# Side-chain substitutions at the interface of a nanobody and a head decoration protein

An arginine projecting from a loop marked the site studied on the target, a head decoration protein from bacteria. Its charged side chain shared this surface with a methionine and with strands bearing valine, phenylalanine and tyrosine. The binder was a nanobody of 123 residues.

Target sequence: MSINLGITKLTDIEPYNDIFPGLHPTMEVSEIVILSGQNLKRGACLGQINAEANPNNGKYTLWDEDSTDGSEVICGILGCDVDATIADGKGFMYVHGEFLKSGLSAGHEIIPGVYNNGSIVIKEDK

Starting nanobody: QVQLQESGGGLVQAGSSLRLACAATGSNFSIYLMGWYRQAPGKQRGMVAIITSDGRKFYADSVKGRFTISRDNAKNTVYLQMNSLKPEDTATYYCHAEVIYYEDDSYLYGDYWGQGTQVTVSS

Predicted starting complex, target first:
């Protein structure tokens, strides 16, 4: 359980460079609906249900390579905890970025690599 | 260095309003993704609202229409206007900031939490 009660984090990391070699858009996020039946934590890799006849079309679920409803394709990383155990839950996801494998979860073992046409890069820790 | 300090919490009656503020120190506030989260005892921390650097606002369903997030980049401050408060809004409210830094040919991620401010809504 990730609880940050009363702790102020500090960093010496100084300003975001205005010039990117290779461009990095600032914190690109999308608002999403997490399908009921899940309690997902920040860092969950998400796939979108993309099946016209599915009543849950357009909702997001944990990325699982064995799925056949569209959620077998990663499309983002959950940015906040969402408890959708009983009902759909709103949250947001990062749609672009580089992520460390150890902070992520999925319905299968995550293999570091380049995903989603280059918008999501998953790296080994270190 | 980024520090976040929340203010504006307190004990109020149901139906009241409160305005939370979160003051941030550090440069480049305008590029941060800012948000308010809350956690009641026995529950996990949940998103209340976020505001992107370009001003898009996302809300949890439980607060939409009652709460408004806003930012003032000149004052390095994000606000949460909370109207029509209900007992179920009782929680510790945390300010959160996220930013990506570029340093030494690498992108570094930073996220920062305030210490929290208590909001208690009595019936």
């Amino acid at each position: 359980m990730s609880i940050n009660l009363g702790i102020t984090k500090l960093t010496d990391i100084e300003p975001y460079n205005d010039i990117f070699p290779g461009l990095h858009p600032t914190m690109e996020v999308s608002e999403i609906v997490i399908l009921s039946g899940q309690n997902l934590k920040r860092g969950a890799c998400l796939g979108q249900i993309n099946a016209e006849a599915n009543p849950n079309n357009g909702k997001y679920t944990l990325w699982d390579e064995d799925s056949t409803d569209g959620s077998e394709v990663i499309c983002g990383i959950l940015g906040c905890d969402v408890d959708a155990t009983i009902a759909d839950g709103k949250g947001f996801m990062y749609v672009h970025g580089e992520f460390l494998k150890s902070g992520l979860s999925a319905g299968h073992e995550i293999i570091p690599g380049v995903y989603n046409n280059g918008s999501i890069v998953i790296k080994e820790d270190k | 260095q980024v520090q976040l300090q929340e203010s504006g919490g307190g004990l109020v009656q149901a139906g009241s309003s409160l305005r939370l503020a979160c003051a941030a120190t550090g440069s480049n506030f305008s590029i941060y993704l800012m948000g308010w989260y809350r956690q009641a005892p026995g529950k996990q921390r949940g998103m209340v609202a976020i505001i992107t650097s370009d001003g898009r606002k996302f809300y949890a369903d439980s607060v939409k229409g009652r709460f408004t997030i806003s930012r003032d980049n000149a004052k390095n401050t994000v606000y949460l206007q909370m109207n029509s408060l209900k007992p179920e809004d009782t929680a510790t409210y945390y300010c959160h900031a996220e930013v990506i830094y570029y340093e030494d040919d690498s992108y570094l991620y930073g996220d920062y939490w305030g210490q929290g401010t208590q909001v208690t809504v009595s019936s």

All structures and changes in binding described here were computational estimates, not measurements. Residues were numbered sequentially along each chain, without an antibody scheme.

In the starting model, the target's arginine, R42, formed a salt bridge with binder E98 and a hydrogen bond with binder Y109, both in CDR3. Binder L33 in CDR1 lay against target M27 and V29, while I50 and F58 in CDR2 met target F92. Each mutant was built from and compared with the reference, the best design up to that point.

## 1. Y101E and D111E

When the binder underwent Y101E and D111E, its complex with the target was predicted to form less readily. In CDR3, Y101 had rested on target I13 and E14, whereas the glutamate found no steady partner. The previously unengaged position 111 gained a salt bridge with target R42, but the binder shifted and its M47 left target F92. The new charge pair apparently did not repay the lost packing, and the starting design remained the reference.

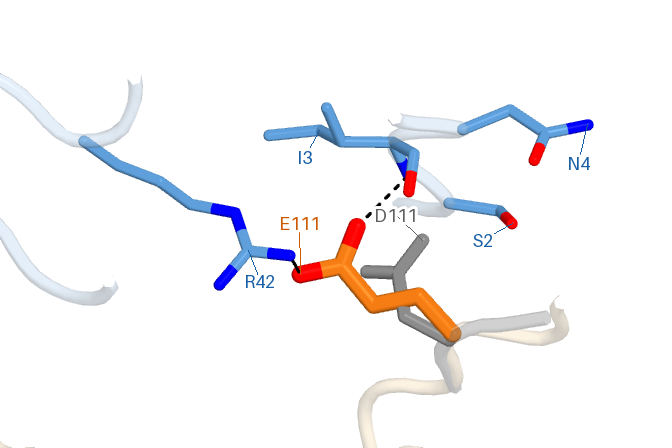
D111E near target S2, I3, N4 and R42, with the old binder overlaid on the new pose, the old side chain in gray, the new in orange and target residues in blue. Here and below, any dashes link polar atoms that lie close in one sampled model; the description keeps to bonds found in a majority of the models.

## 2. Y107R and Y109S

The binder with Y107R and Y109S was predicted to underperform the reference by a wide margin. Of these CDR3 tyrosines, Y107 had contacted target H24, and Y109 had covered target M27 while hydrogen-bonding to R42. The mutant could not be placed reliably on the target. Serine is probably too short to do the work of Y109, although either substitution could have been responsible.

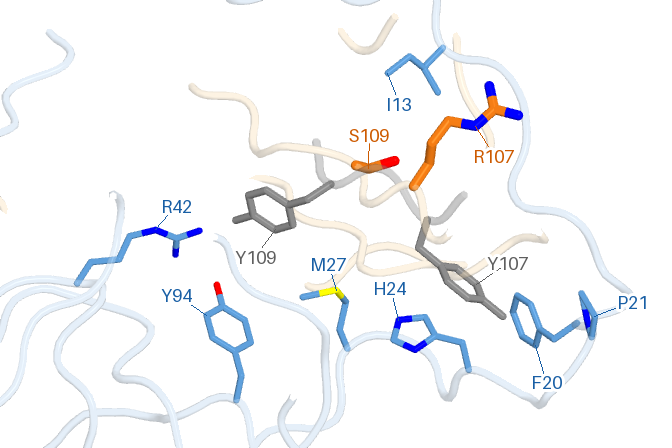
Y107R and Y109S overlaid on the earlier pose, near target H24, M27, R42 and Y94.

## 3. I50L and Y101S

I50L and Y101S rendered the binder far less potent in predicted binding. I50 in CDR2 had leaned on target F92, and binder Y101 on target I13 and E14. No dependable complex emerged for the mutant. Leucine keeps isoleucine's bulk but moves its branch, and serine lacks the aromatic ring, so packing may have suffered at either site.

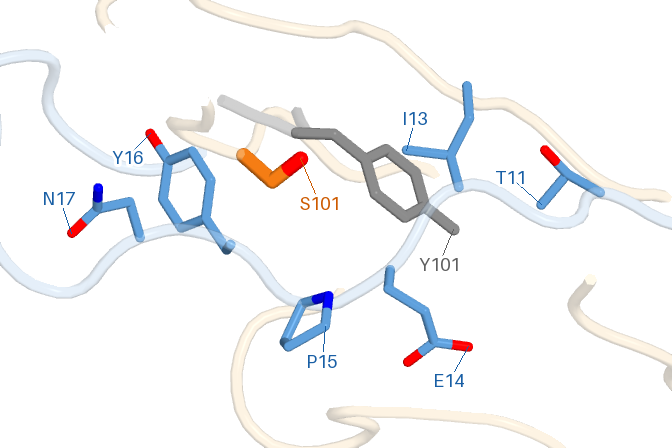
Y101S superimposed on the earlier pose, beside target I13, E14, P15 and Y16.

## 4. Y101E and Y107P

Y101E and Y107P weakened binding in the model. Glutamate at binder position 101 again lost target I13 and E14, while the proline lay against target I7 and K9 in place of H24. As the binder moved, its Q44 lost a hydrogen bond to target N39 and its E98 drew away from target M27. The cost of these CDR3 changes thus seemed to extend beyond the substituted residues.

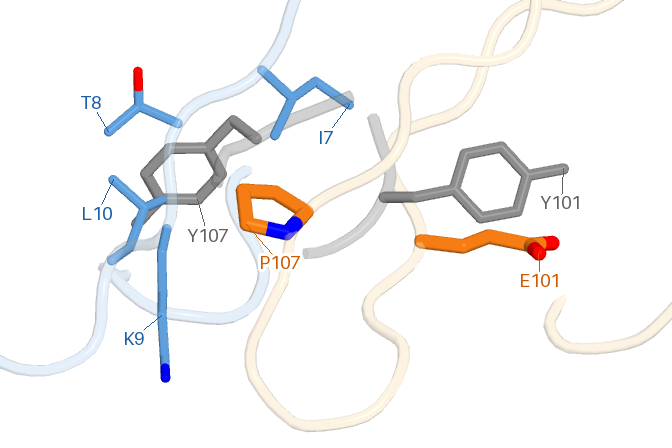
Y107P and Y101E with target I7, T8, K9 and L10, the old binder overlaid on the new pose.

## 5. F58W and Y102F

For the F58W and Y102F mutant, the computed strength of binding shrank sharply. F58 in CDR2 had spanned target V29, S30, E31 and F92, and Y102 in CDR3 had touched target P21. Although both positions stayed aromatic, the mutant's placement was uncertain. Tryptophan may have been too large for the space against the strands, but the lost hydroxyl at position 102 could not be excluded as a cause.

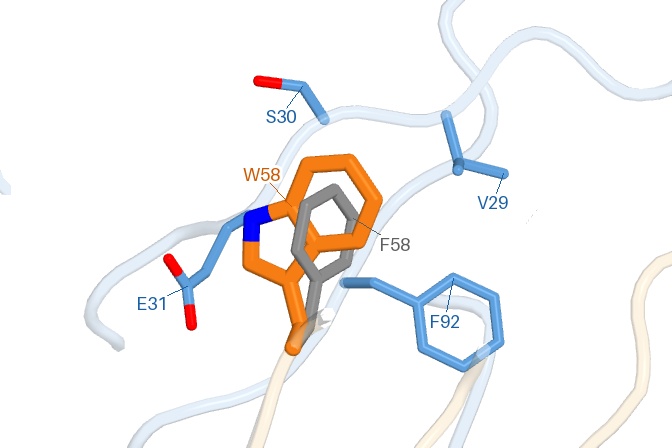
F58W laid over the earlier pose, against target V29, S30, E31 and F92.

## 6. N28D and I100A

Once the binder underwent N28D and I100A, its complex was predicted to form more readily. N28 in CDR1 had only grazed target Y16, and the aspartate made no lasting contact. In CDR3, I100 had pressed against target H24 and M27, whereas A100 hydrogen-bonded through its backbone to target T26.

The binder settled differently, bringing its Y107 onto target G97 and E98, while framework Y37, Q44 and M47 gave up contacts with target C80, N39 and F92, respectively. The smaller alanine may have let CDR3 reseat itself, though its effect was not separated from that of N28D. Both substitutions were carried forward in the new reference.

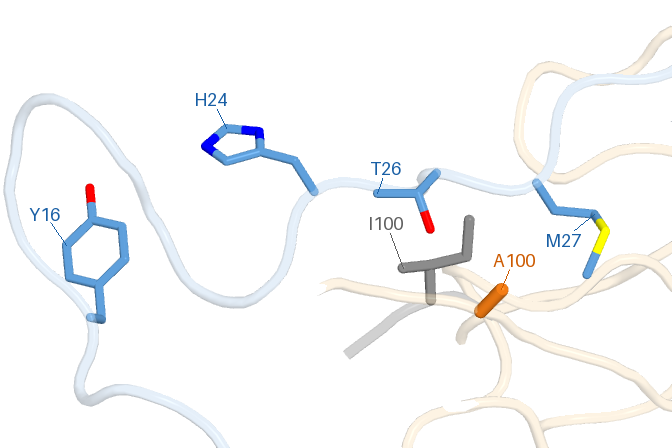
I100A with target Y16, H24, T26 and M27.

## 7. Y109D and Y112F

The binder with Y109D and Y112F fell far short of the reference in predicted binding. In CDR3, Y109 had contacted target L5 and M27, paired its backbone with that of T8 and hydrogen-bonded to R42. The aspartate merely brushed target L10, and F112 lost the tyrosine's faint contact with that leucine. The binder also shifted, parting its Y107 from target G97. An acid might seem suited to a nearby arginine, but this one formed no salt bridge, perhaps for lack of reach.

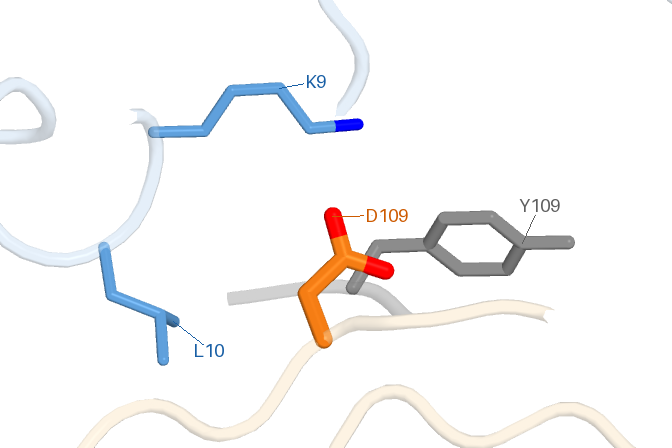
Y109D beside target K9 and L10, with the old binder superimposed on the new pose.

## 8. E98F and Y101I

E98F and Y101I made the binder less potent at binding the modelled target. Binder F98 lay among target M27, Y94 and F99, but lacked the glutamate's salt bridge to R42 and hydrogen bond to Y94. Further along CDR3, I101 met target P25, where the tyrosine had contacted L10 and L23 and made a backbone hydrogen bond to T26.

In the altered pose, binder R56 gained a salt bridge with target E28, but binder F58 left target S30 and F92. Added hydrophobic contact appeared a poor exchange for the polar bonds.

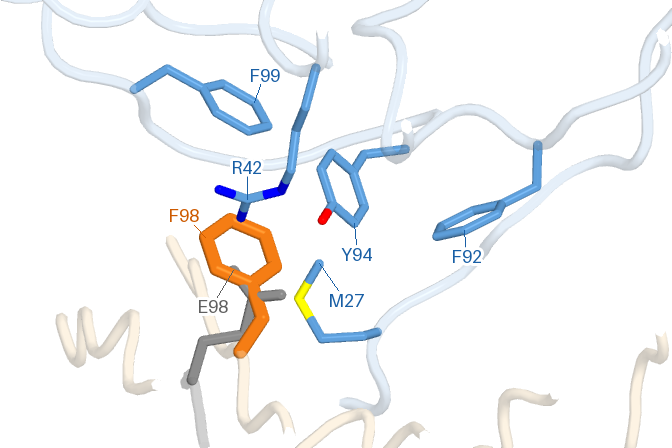
E98F among target M27, R42, F92, Y94 and F99.

## 9. I50P and Y112D

I50P and Y112D improved predicted binding. Proline preserved the CDR2 contact with target F92, while aspartate in CDR3 gave up only a glancing contact with target L10. Binder L33 exchanged target V29 for F92, and binder M47 gained target K90 and G91. The compact proline may have allowed its neighbours to fit the strands more closely, although Y112D could also have contributed. This mutant became the reference, retaining N28D and I100A.

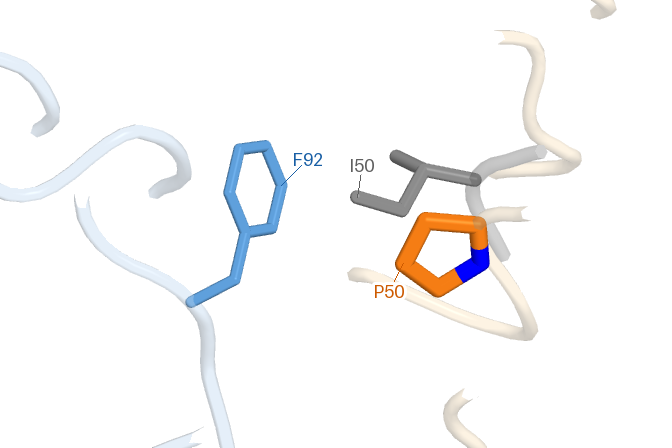
I50P beside target F92.

## 10. F58H and Y109H

For the F58H and Y109H mutant, the expected strength of binding fell steeply. Binder F58 had covered target V29, S30, E31 and F92. Binder Y109 had rested on target I7 and M27, with hydrogen bonds to R42 and, backbone to backbone, to T8 and L10. The mutant yielded no trustworthy arrangement. Histidine, being smaller and more polar, was plausibly an inadequate replacement for one or both rings.

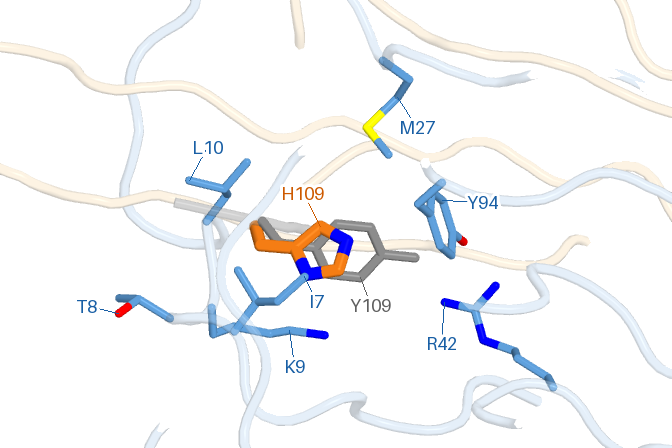
Y109H overlaid on the earlier pose, with target I7, T8, L10, M27 and R42.

## 11. Y59E and D111L

With Y59E and D111L in the binder, the complex was predicted to form much less readily. Y59 in CDR2 had scarcely reached target E31 and K90, while D111 in CDR3 had lain against target S2 and hydrogen-bonded to it. How the mutant would sit remained unresolved. A leucine side chain cannot form hydrogen bonds, but these modest contacts did not fully explain so large a loss.

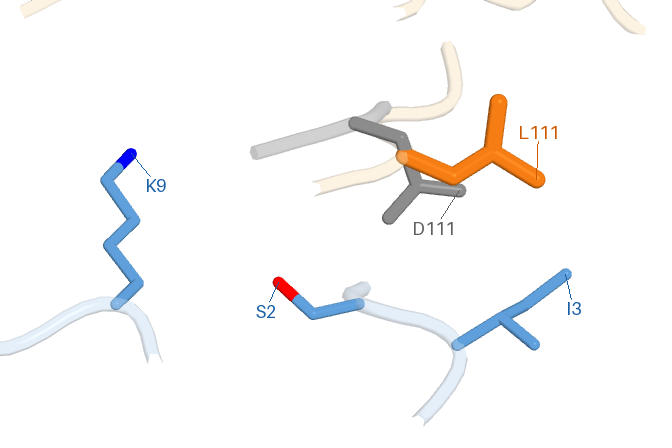
D111L with target S2, I3 and K9.

## 12. Y101R and Y107H

The binder with Y101R and Y107H greatly underperformed the reference in the predictions. R101 lost the tyrosine's contact with target P25, and H107 kept target E98 but not I7 or G97. Although unchanged, binder Y109 let go of target M27 and R42, and binder Q44 lost its hydrogen bond to target K41. One or both of the replaced tyrosines may therefore have helped hold the rest of CDR3 in position.

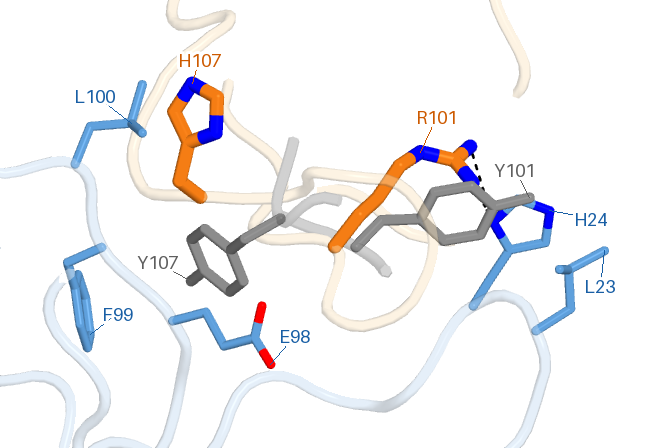
Y107H and Y101R near target L23, H24, E98 and F99, with the old binder laid over the new pose.

## 13. S53G and E98L

S53G and E98L left the binder far less potent in computed binding. S53 in CDR2 had touched target T26, and binder E98 had engaged target M27, Y94 and R42. No reliable pose was obtained. Leucine could supply neither the salt bridge to R42 nor the hydrogen bond to Y94, a likely cost, and glycine may additionally have loosened CDR2.

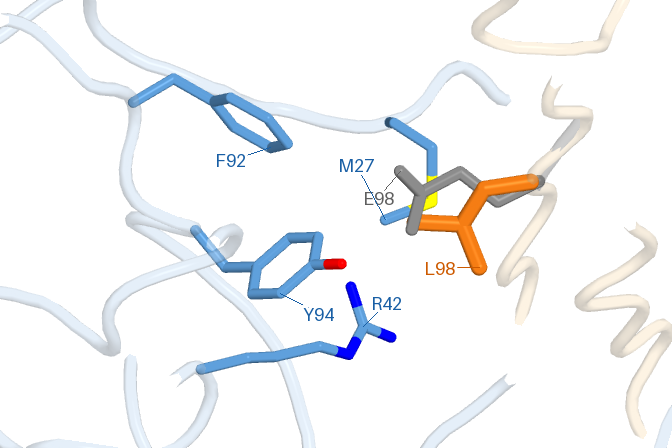
E98L superimposed on the earlier pose, among target M27, R42, F92 and Y94.

## 14. G110P and D111L

G110P and D111L severely weakened predicted binding. Binder G110 had made only marginal contact with target L10, and D111 had hydrogen-bonded to target S2. The mutant had no well-defined position on the target. Besides the loss of the polar side chain, the rigid proline may have disturbed the adjacent backbone pairing of binder Y109 with target T8 and L10.

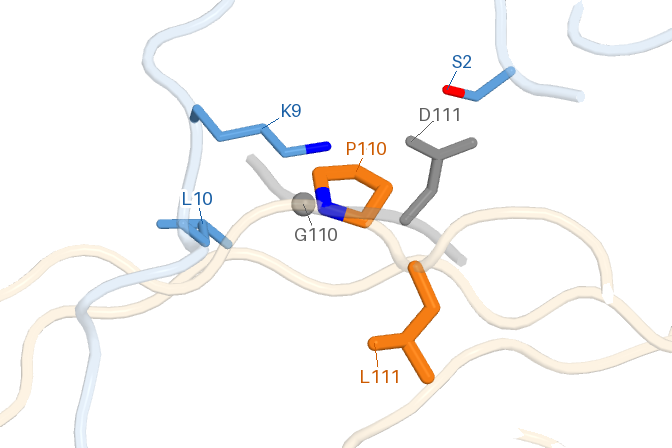
D111L and G110P overlaid on the earlier pose, near target S2, K9 and L10.

## 15. Y107R and G110K

For the Y107R and G110K mutant, the modelled strength of binding shrank. Where binder Y107 had nestled against target I7, G97 and E98, the arginine only skimmed target H24, P25 and E98. K110 lost the glycine's slight contact with target L10. The binder moved, gaining contacts such as its Y37 with target C80, but its L33 and Y109 both left target M27, and Y109 released R42. The flexible, positive side chains seemingly failed to maintain the seating of CDR3.

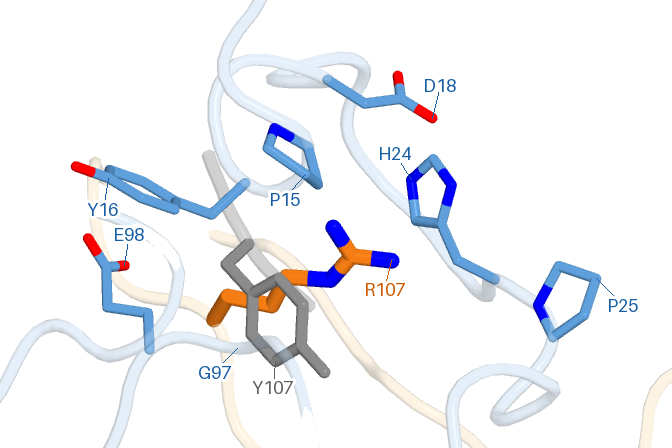
Y107R with target H24, P25, G97 and E98.

## 16. E98L and Y101F

When the binder underwent E98L and Y101F, its complex was expected to form far less readily. Binder E98 had bonded to target R42 and Y94, and binder Y101 had rested on target P25. The mutant's binding geometry could not be established. Since Y101F removed only a hydroxyl, the missing carboxylate was the likelier cause, consistent with the other mutants that replaced this glutamate.

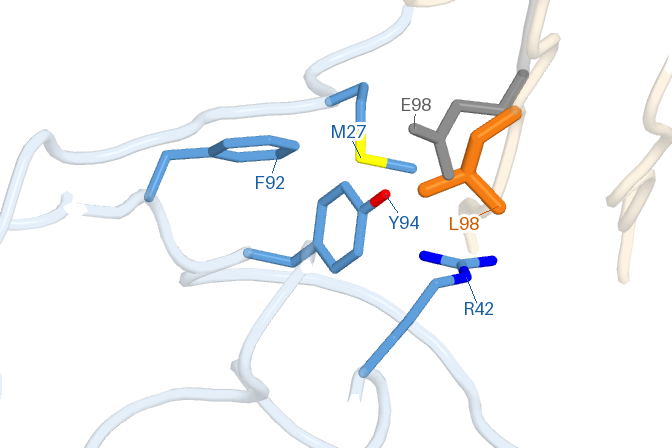
E98L with target M27, R42, F92 and Y94.

## The resulting design and the target's preferences

The best design overall was mutant 9, which carried N28D, I50P, I100A and Y112D. It had a well-defined modelled interface and was predicted to bind better than the starting nanobody.

Final sequence: QVQLQESGGGLVQAGSSLRLACAATGSDFSIYLMGWYRQAPGKQRGMVAPITSDGRKFYADSVKGRFTISRDNAKNTVYLQMNSLKPEDTATYYCHAEVAYYEDDSYLYGDDWGQGTQVTVSS

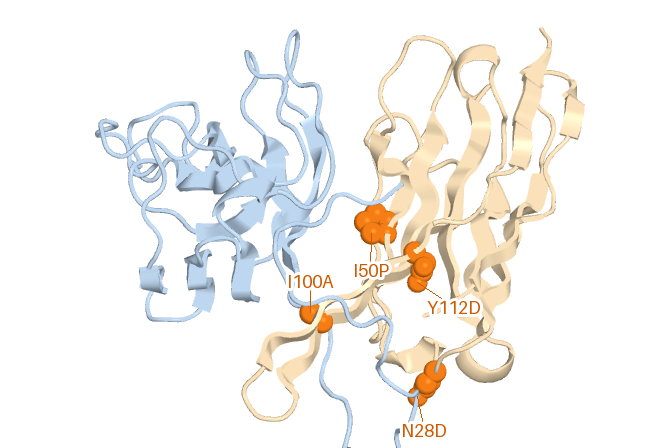
The whole final complex, with the target in pale blue, the binder in pale orange and the side chains that differ from the start as orange spheres.

Because substitutions always came in pairs, preferences at single positions remained inferences. Around target R42, M27 and Y94, the predictions favored a glutamate at binder position 98 for its salt bridge and hydrogen bond, and a tyrosine at 109 for combined packing and hydrogen bonding. Against the target strands bearing V29 and F92, they favored phenylalanine at 58, accompanied by nonpolar L33, M47 and a compact P50. Elsewhere in CDR3, they favored a small residue at 100, tyrosines at 101 and 107, glycine at 110 and an aspartate at 111 facing target S2.

New acidic residues were accommodated at binder positions 28 and 112, where they made no steady contact. The predictions argued against hydrophobic replacements at 98 or 111, smaller polar residues at 109, histidine or tryptophan at 58, and charged residues in place of the tyrosines at 101 and 107.